Client: The target is a thiol-disulfide isomerase and thioredoxin from Halieaceae, possibly a single domain: MAQPILYSTPACHLCELAEGLLLEAARATVPGLVWRVVDISGDDALFERYGERIPVLCFASGAELDWPFTGEELHRALRREGLCQGPG
The starting design is a 91-residue minibinder: SAESMFDSIINMLKNDPDLKDDETGIFLFRLMKLIKRRWKRQSAKIVIQRLKKVKIHLTAWKERNPELASKIDELIKKVDDLIKEVEREAQ

Predicted complex (target, then binder):
């Protein structure tokens, strides 16, 4: 199953906040959650698509979650994408 | 004009010897160019939203690099002035 992708750049504070929410989800509410971080700065097409929008979480379905989002909004998106394990 | 204010920010990021080789400076240079290229094809609300996000990036850059604080504050001021000009031109 393809992992979600966090489109980001190392120079992006908001991207750090978004990844912080993903880490908290992986620890507490969605054990086993994994994702890839993709640096958009090395690809002109990615920068065109995501540069104004980062951080953006892109799911295997093609659905995208743009910053800002809360931990609750993130959890709901993870559930809709079938990434939550167990009840709830 | 809004165009000249965009260019002032872009040129500072491009040319300043302390900013032009910094990873954050390079990212913001590219971001400002992208926002400028799209600015007239987007609503003022969207452009202002993008510029406010630029300010958040600048604030984080300053916090992590206090040696650049004066130059980053100058950029923040220029972005604030640009936001006001975009608002004014939209009225």
């Amino acid at each position: 199953m393809a992992q979600p992708i966090l489109y980001s750049t190392p120079a992006c504070h908001l991207c750090e906040l978004a990844e912080g929410l993903l880490l908290e989800a992986a620890r507490a509410t969605v054990p086993g959650l994994v994702w890839r971080v993709v640096d958009i700065s090395g690809d002109d097409a990615l920068f065109e698509r995501y540069g104004e929008r980062i951080p953006v979480l892109c799911f295997a379905s093609g659905a995208e979650l743009d910053w800002p989002f809360t931990g609750e909004e993130l959890h709901r998106a993870l559930r809709r994408e079938g990434l939550c394990q167990g009840p709830g | 004009s809004a165009e000249s204010m965009f260019d002032s920010i872009i040129n500072m990021l491009k040319n300043d010897p302390d900013l032009k080789d910094d990873e954050t400076g390079i990212f913001l240079f590219r971001l400002m160019k992208l926002i400028k290229r799209r600015w007239k094809r987007q609503s003022a609300k969207i452009v202002i939203q993008r510029l406010k996000k630029v300010k958040i990036h600048l604030t984080a850059w300053k916090e992590r690099n206090p040696e650049l604080a004066s130059k980053i504050d100058e950029l923040i001021k220029k972005v604030d002035d640009l936001i006001k000009e975009v608002e004014r031109e939209a009225q």
How does it sit?

Consultant: Its second helix lies against the target's Phe47 and the acidic Asp44, Glu48 and Glu52. Its third helix covers the target's Cys12, His13, Leu14 and Glu16. Every structure and binding effect here is a model's prediction, not a measurement. Each round makes replacements in the template, meaning the best design so far.

Client: The first round is R30L, R38L and K53N. Binder Arg30 contacts the target's Ser41, Asp44 and Phe47, Arg38 pairs with Glu48 and Glu52, and Lys53 meets Leu14 and the Arg53 backbone. True or false: predicted binding weakens.

Consultant: True, greatly, and no reliable pose emerges. Losing positive charge opposite an acidic surface may be responsible, but the replacements can't be judged separately.

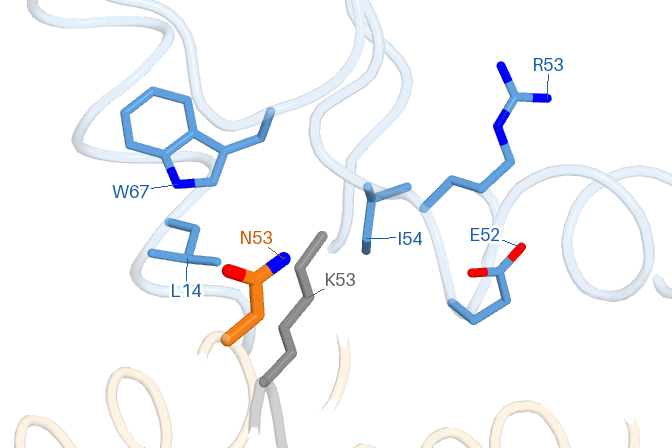
K53N near the target's Leu14, Arg53 and Trp67, with the old side chain gray, the new orange and target residues blue. Each close-up shows one of several predicted models, with close polar atoms joined by dashes; the text goes by what most predictions agree on, which may be fewer bonds.

Client: Take T24S, L34F and I56V. Thr24 grazes the target's Ala11, Leu34 rests on Phe47 and Glu52, and Ile56 on Leu14. Would one anticipate poorer binding?

Consultant: Yes, far poorer binding is predicted, with no dependable placement. A rigid ring at 34 might crowd the interface.

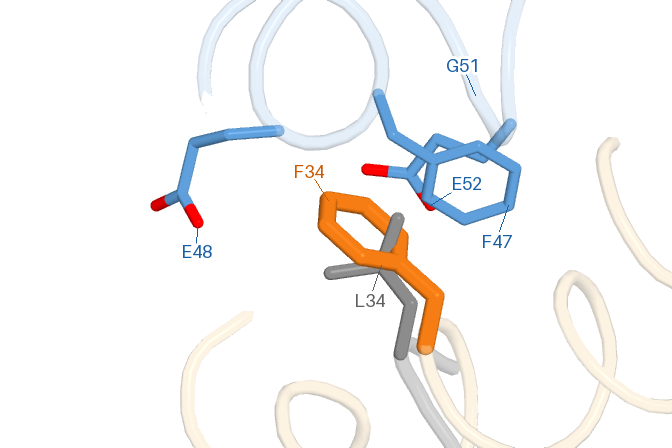
L34F beside the target's Phe47 and Glu52.

Client: Now R30I, I35V and R50F. Arg30 pairs with the target's Asp44, Ile35 touches Glu52, and Arg50 forms a salt bridge with Glu52. Will the target be bound less tightly?

Consultant: Yes, much less in the prediction, and the pose is uncertain. Hydrophobic side chains can't replace those charge pairs, which may explain it.

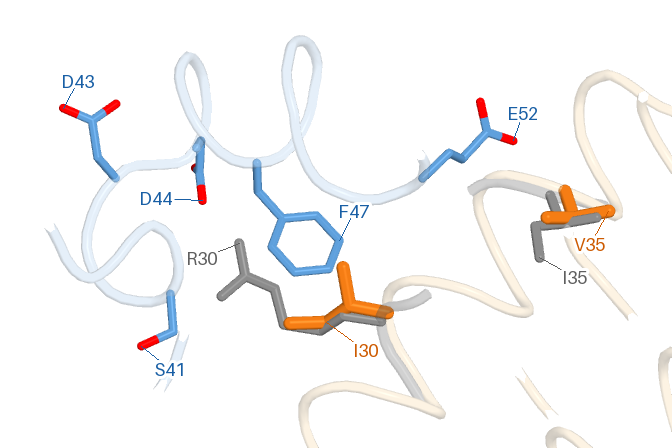
R30I and I35V laid onto the earlier pose, near the target's Asp44, Phe47 and Glu52.

Client: I56V alone changes a residue lying on the target's Leu14. Claim: this binds better. Agree or disagree?

Consultant: Disagree; it's predicted to be about equal. Valine still reaches Leu14. That shifts suspicion for the second round onto T24S or L34F.

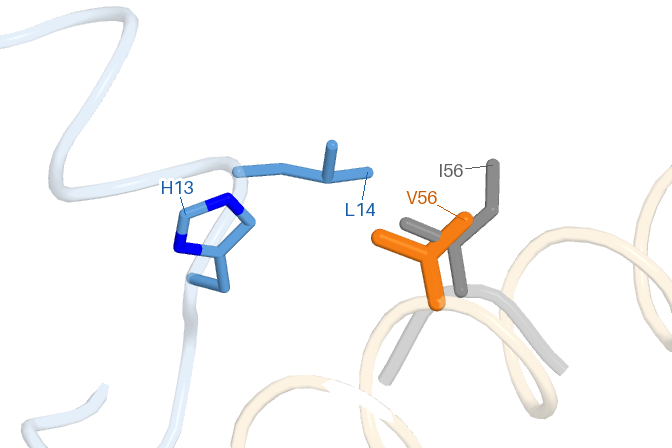
I56V near the target's His13 and Leu14.

Client: Try E23S, R30K and L31V. Glu23 skims the target's Pro10 and Ala11, Arg30 bonds to Ser41 and Asp44, and Leu31 touches Glu52. True or false: these would favor binding.

Consultant: False; computed binding hardly moves. Ser23 skims Ala11 and Val31 still touches Glu52. Lys30 lies on the target's Phe47 without arginine's bonds, so a long, positive side chain may suffice. The template stays.

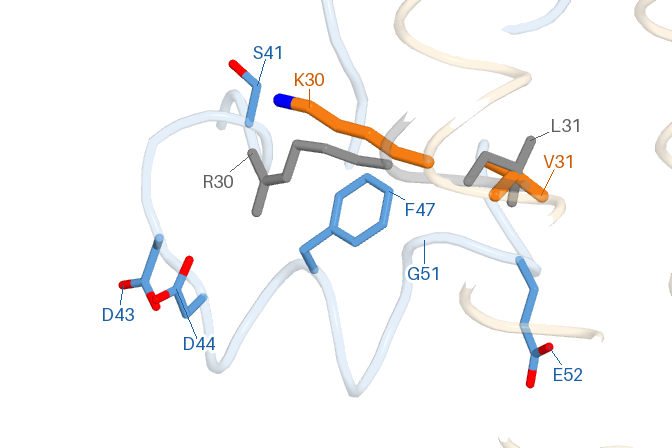
R30K and L31V near the target's Asp44, Phe47 and Glu52.

Client: Consider A60F, where alanine touches the target's His13. Does it raise, lower or preserve binding?

Consultant: It raises predicted binding. The ring reaches the target's Leu14 and Leu17 as well as His13, probably covering hydrophobic surface that alanine leaves exposed. A60F joins the template.

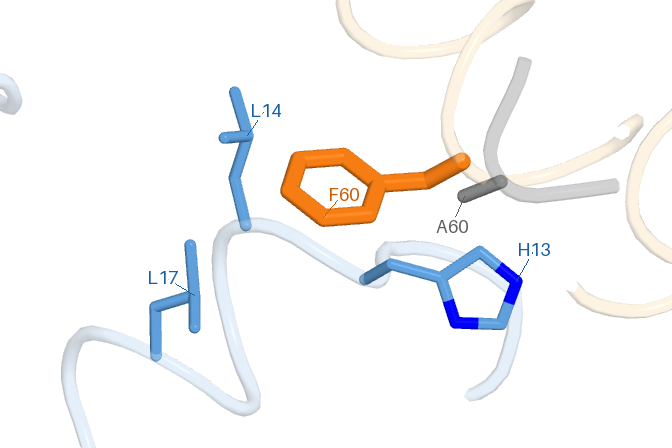
A60F beside the target's His13, Leu14 and Leu17.

Client: Next come L31Q, L34R and I35F. All three old residues touch the target's Glu52, and Leu34 also meets Phe47. True or false: this makes a weaker binder.

Consultant: True, much weaker by prediction, with no convincing pose. Even opposite glutamate, this stretch may need nonpolar side chains of moderate size.

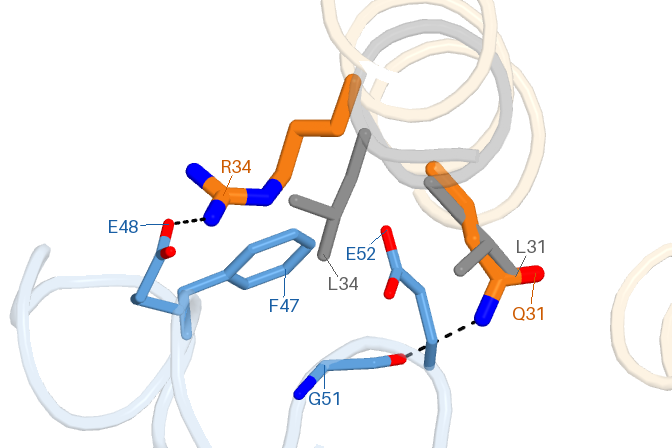
L34R and L31Q near the target's Phe47 and Glu52.

Client: R50Q replaces an arginine paired with the target's Glu52. Would one anticipate poorer binding?

Consultant: Yes, weaker binding is expected. Neutral glutamine only brushes Glu52, and binder Leu34 and Ile35 lose touch with it too. The salt bridge probably holds that glutamate against the binder.

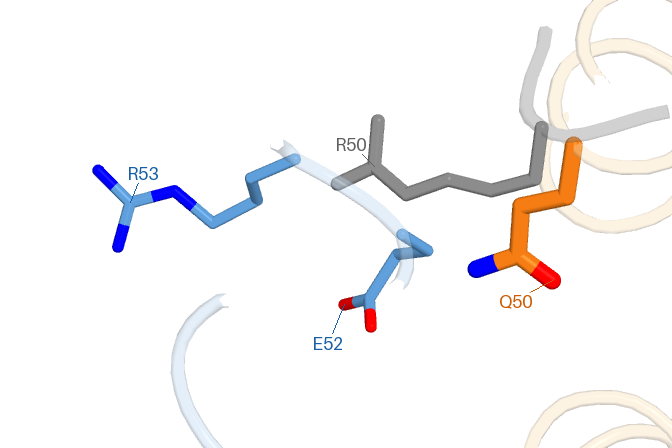
R50Q near the target's Glu52 and Arg53.

Client: Now R30F, L31Q and R37N. Arg30 pairs with the target's Asp44, Leu31 touches Glu52, and Arg37 pairs with Glu48. Will binding be less tight?

Consultant: Yes, far less in the model, which finds no trustworthy pose. Leaving those acids without partners is a plausible cause.

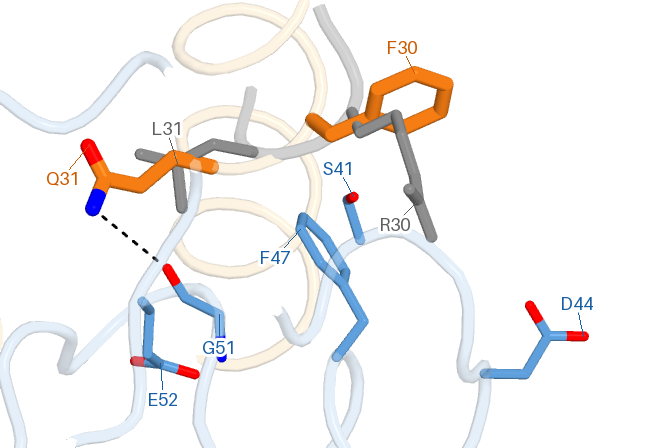
L31Q and R30F near the target's Asp44, Phe47 and Glu52.

Client: R30N alone changes the arginine that meets the target's Ser41 backbone, Asp44 and Phe47. Claim: this binds better. Agree or disagree?

Consultant: Disagree; it's predicted to bind far worse. Asparagine keeps only the Phe47 contact. So does lysine, which seems tolerated, suggesting that charge and length matter more than the particular bonds.

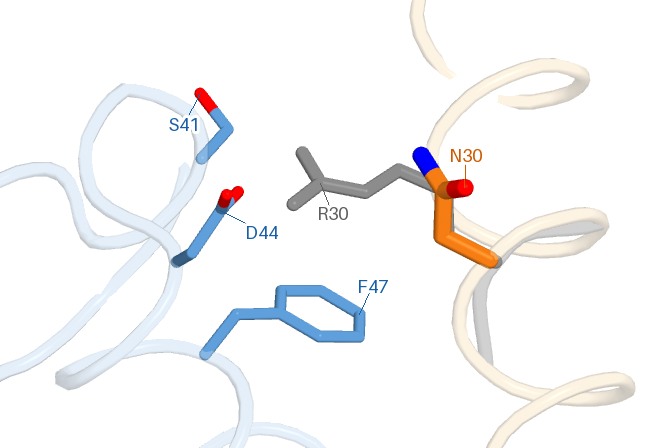
R30N near the target's Ser41, Asp44 and Phe47.

Client: Take R30T, L31F and R37K. The arginines pair with the target's Asp44 and Glu48, and Leu31 lies on Glu52. True or false: these would favor binding.

Consultant: False; the prediction strongly disfavors them and leaves the pose unresolved. A short, neutral residue at 30 could be enough, so this says little about the other two.

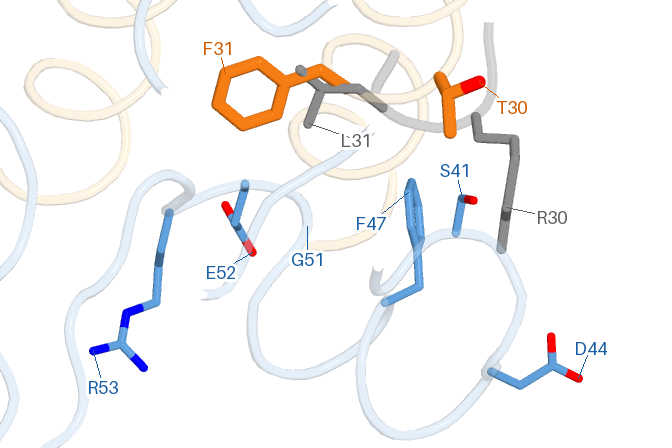
L31F and R30T near the target's Asp44, Phe47 and Glu52.

Client: Consider I35M, K53M and H57N. Ile35 touches the target's Glu52, Lys53 and His57 touch Leu14, and Lys53 also bonds to the backbone of Arg53 and Ile54. Is binding raised, lowered or preserved?

Consultant: Raised, the model predicts. Met35 stays on Glu52, Met53 lies against the target's Leu14 and Trp67, and Asn57 hydrogen-bonds to the His13 and Leu14 backbone. Binder Gln42 gains a bond to Glu52, while Phe60 leaves Leu14. Hydrophobic packing and backbone bonding may both help, though no replacement can be singled out. All three enter the template.

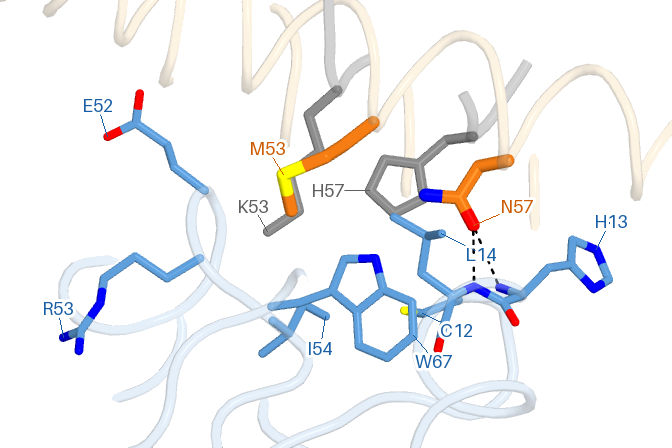
K53M and H57N near the target's His13, Leu14 and Trp67.

Client: Now L34M, R50H and F60Y. Leu34 rests on the target's Phe47 and Glu52, Arg50 pairs with Glu52, and Phe60 covers His13 and Leu17. True or false: binding weakens.

Consultant: True, as modelled. Met34 also touches the target's Glu48 and Gly51, but His50 lacks the salt bridge and Tyr60 loses Leu17. Either loss could be responsible; the first echoes R50Q.

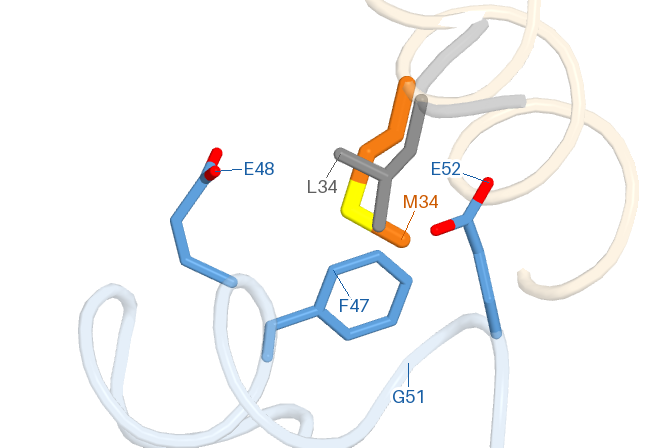
L34M near the target's Phe47, Glu48, Gly51 and Glu52.

Client: M35F changes a methionine touching the target's Glu52. Would one anticipate poorer binding?

Consultant: Yes, far poorer binding is predicted. Phenylalanine still touches Glu52, so the contacts don't explain it. Perhaps the ring is too bulky where isoleucine and methionine fit.

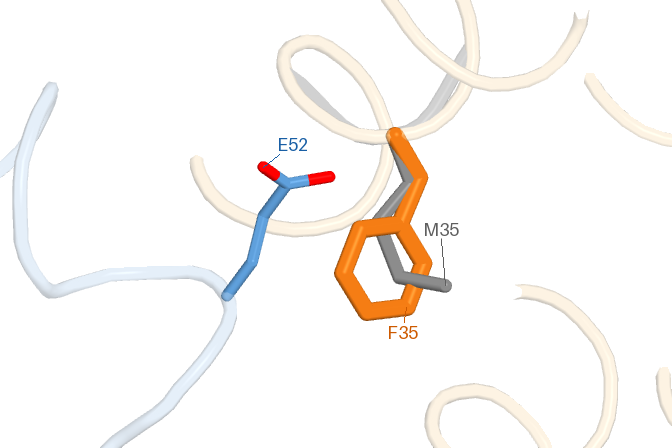
M35F beside the target's Glu52.

Client: W61L replaces a tryptophan that just grazes the target's His13. Will the target be bound less tightly?

Consultant: Yes, according to the prediction. Leucine makes no lasting target contact, though binder Arg50 gains a bond to the Glu52 backbone. So faint a lost contact hardly explains the drop; tryptophan may also support the binder's fold.

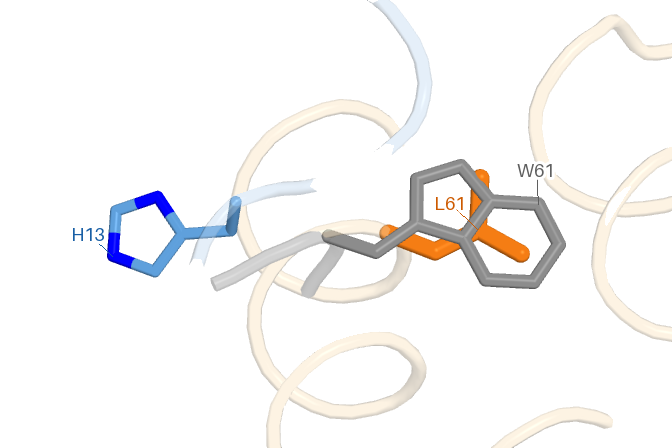
W61L near the target's His13.

Client: Take E23P, R38N and F60M. Glu23 skims the target's Pro10 and Ala11, Arg38 pairs with Glu48 and Glu52, and Phe60 covers His13 and Leu17. Claim: this binds better. Agree or disagree?

Consultant: Agree, it's predicted to bind better. Pro23 skims Ala11, Asn38 hydrogen-bonds to Glu52, and Met60 keeps His13 and Leu17. Binder Thr24 now bonds to the target's His13 and Ala11 backbone. That closer fit may be the benefit, though which replacement produces it is unclear. The template takes all three.

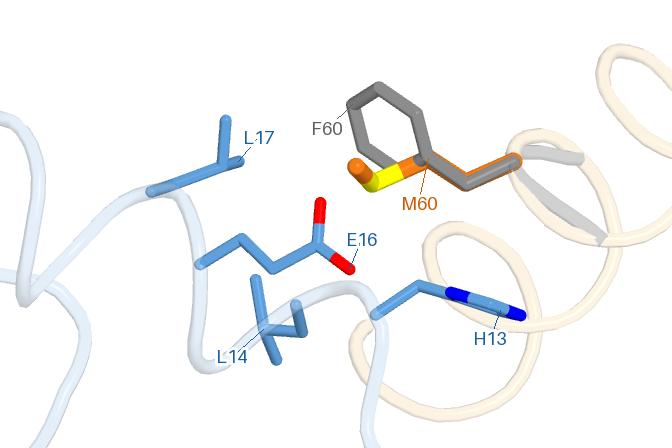
F60M near the target's His13, Leu14 and Leu17.

Client: L31M changes a leucine lying on the target's Glu52. True or false: it would favor binding.

Consultant: False; predicted binding is about unchanged. Met31 keeps that contact, while binder Met35 and Gln42 lose theirs with Glu52. Position 31 seems to accept various non-aromatic hydrophobic residues. Leucine stays.

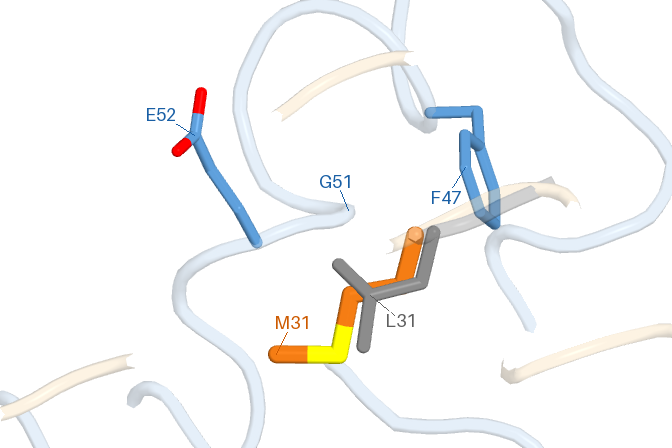
L31M near the target's Phe47, Gly51 and Glu52.

Client: Consider T24S, F27V and R30Y. Thr24 bonds to the target's Ala11 and His13, Phe27 nestles among Thr9, Ala11, Cys12, Phe47 and Ile54, and Arg30 meets Ser41, Asp44 and Phe47. Is binding raised, lowered or preserved?

Consultant: Lowered sharply in the prediction. Ser24 merely brushes Ala11, Val27 scarcely reaches Thr9 and Ala11, and Tyr30 retains only Phe47. Lost hydrogen bonds, packing and charge could each contribute.

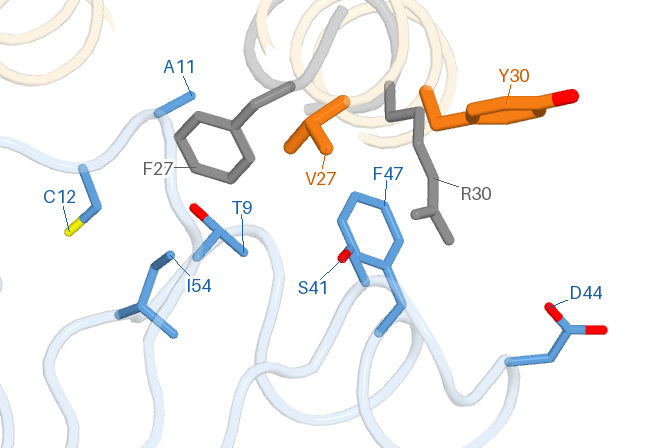
F27V and R30Y near the target's Thr9, Cys12, Asp44, Phe47 and Ile54.

Client: Which design is best overall?

Consultant: The template carrying E23P, I35M, R38N, K53M, H57N and A60M, the last by way of phenylalanine: SAESMFDSIINMLKNDPDLKDDPTGIFLFRLMKLMKRNWKRQSAKIVIQRLKMVKINLTMWKERNPELASKIDELIKKVDDLIKEVEREAQ
It is predicted to bind far better than the start, with a confidently modelled interface.

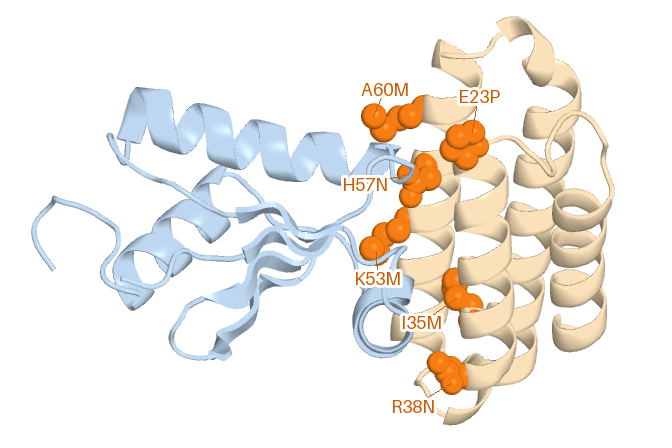
The final complex, with the target pale blue, the binder pale orange and side chains differing from the start as orange spheres.

Client: What does this target want from a binder?

Consultant: On the acidic side, the predictions favor a long, positive residue at binder position 30, facing the target's Asp44 and Phe47, and arginine at 50, facing Glu52. Arg37 pairs with the target's Glu48, though it is never tested alone, and a neutral hydrogen-bonding residue can serve at 38. Between them, moderate nonpolar side chains suit 31, 34 and 35, while Phe27 packs against the target's Phe47 and Ile54.

Around the target's His13, Leu14, Leu17 and Trp67, they favor a sizeable hydrophobic residue at 60 and tryptophan at 61, with isoleucine or valine at 56. Met53 adds packing, and Thr24 and Asn57 supply hydrogen bonds, though their separate worth is unknown.

The predictions argue against neutralizing 30 or 50, putting phenylalanine at 35, or trimming Trp61 to leucine. Rings at 31 or 34 and a smaller residue at 27 are also suspect, but appear only alongside other replacements.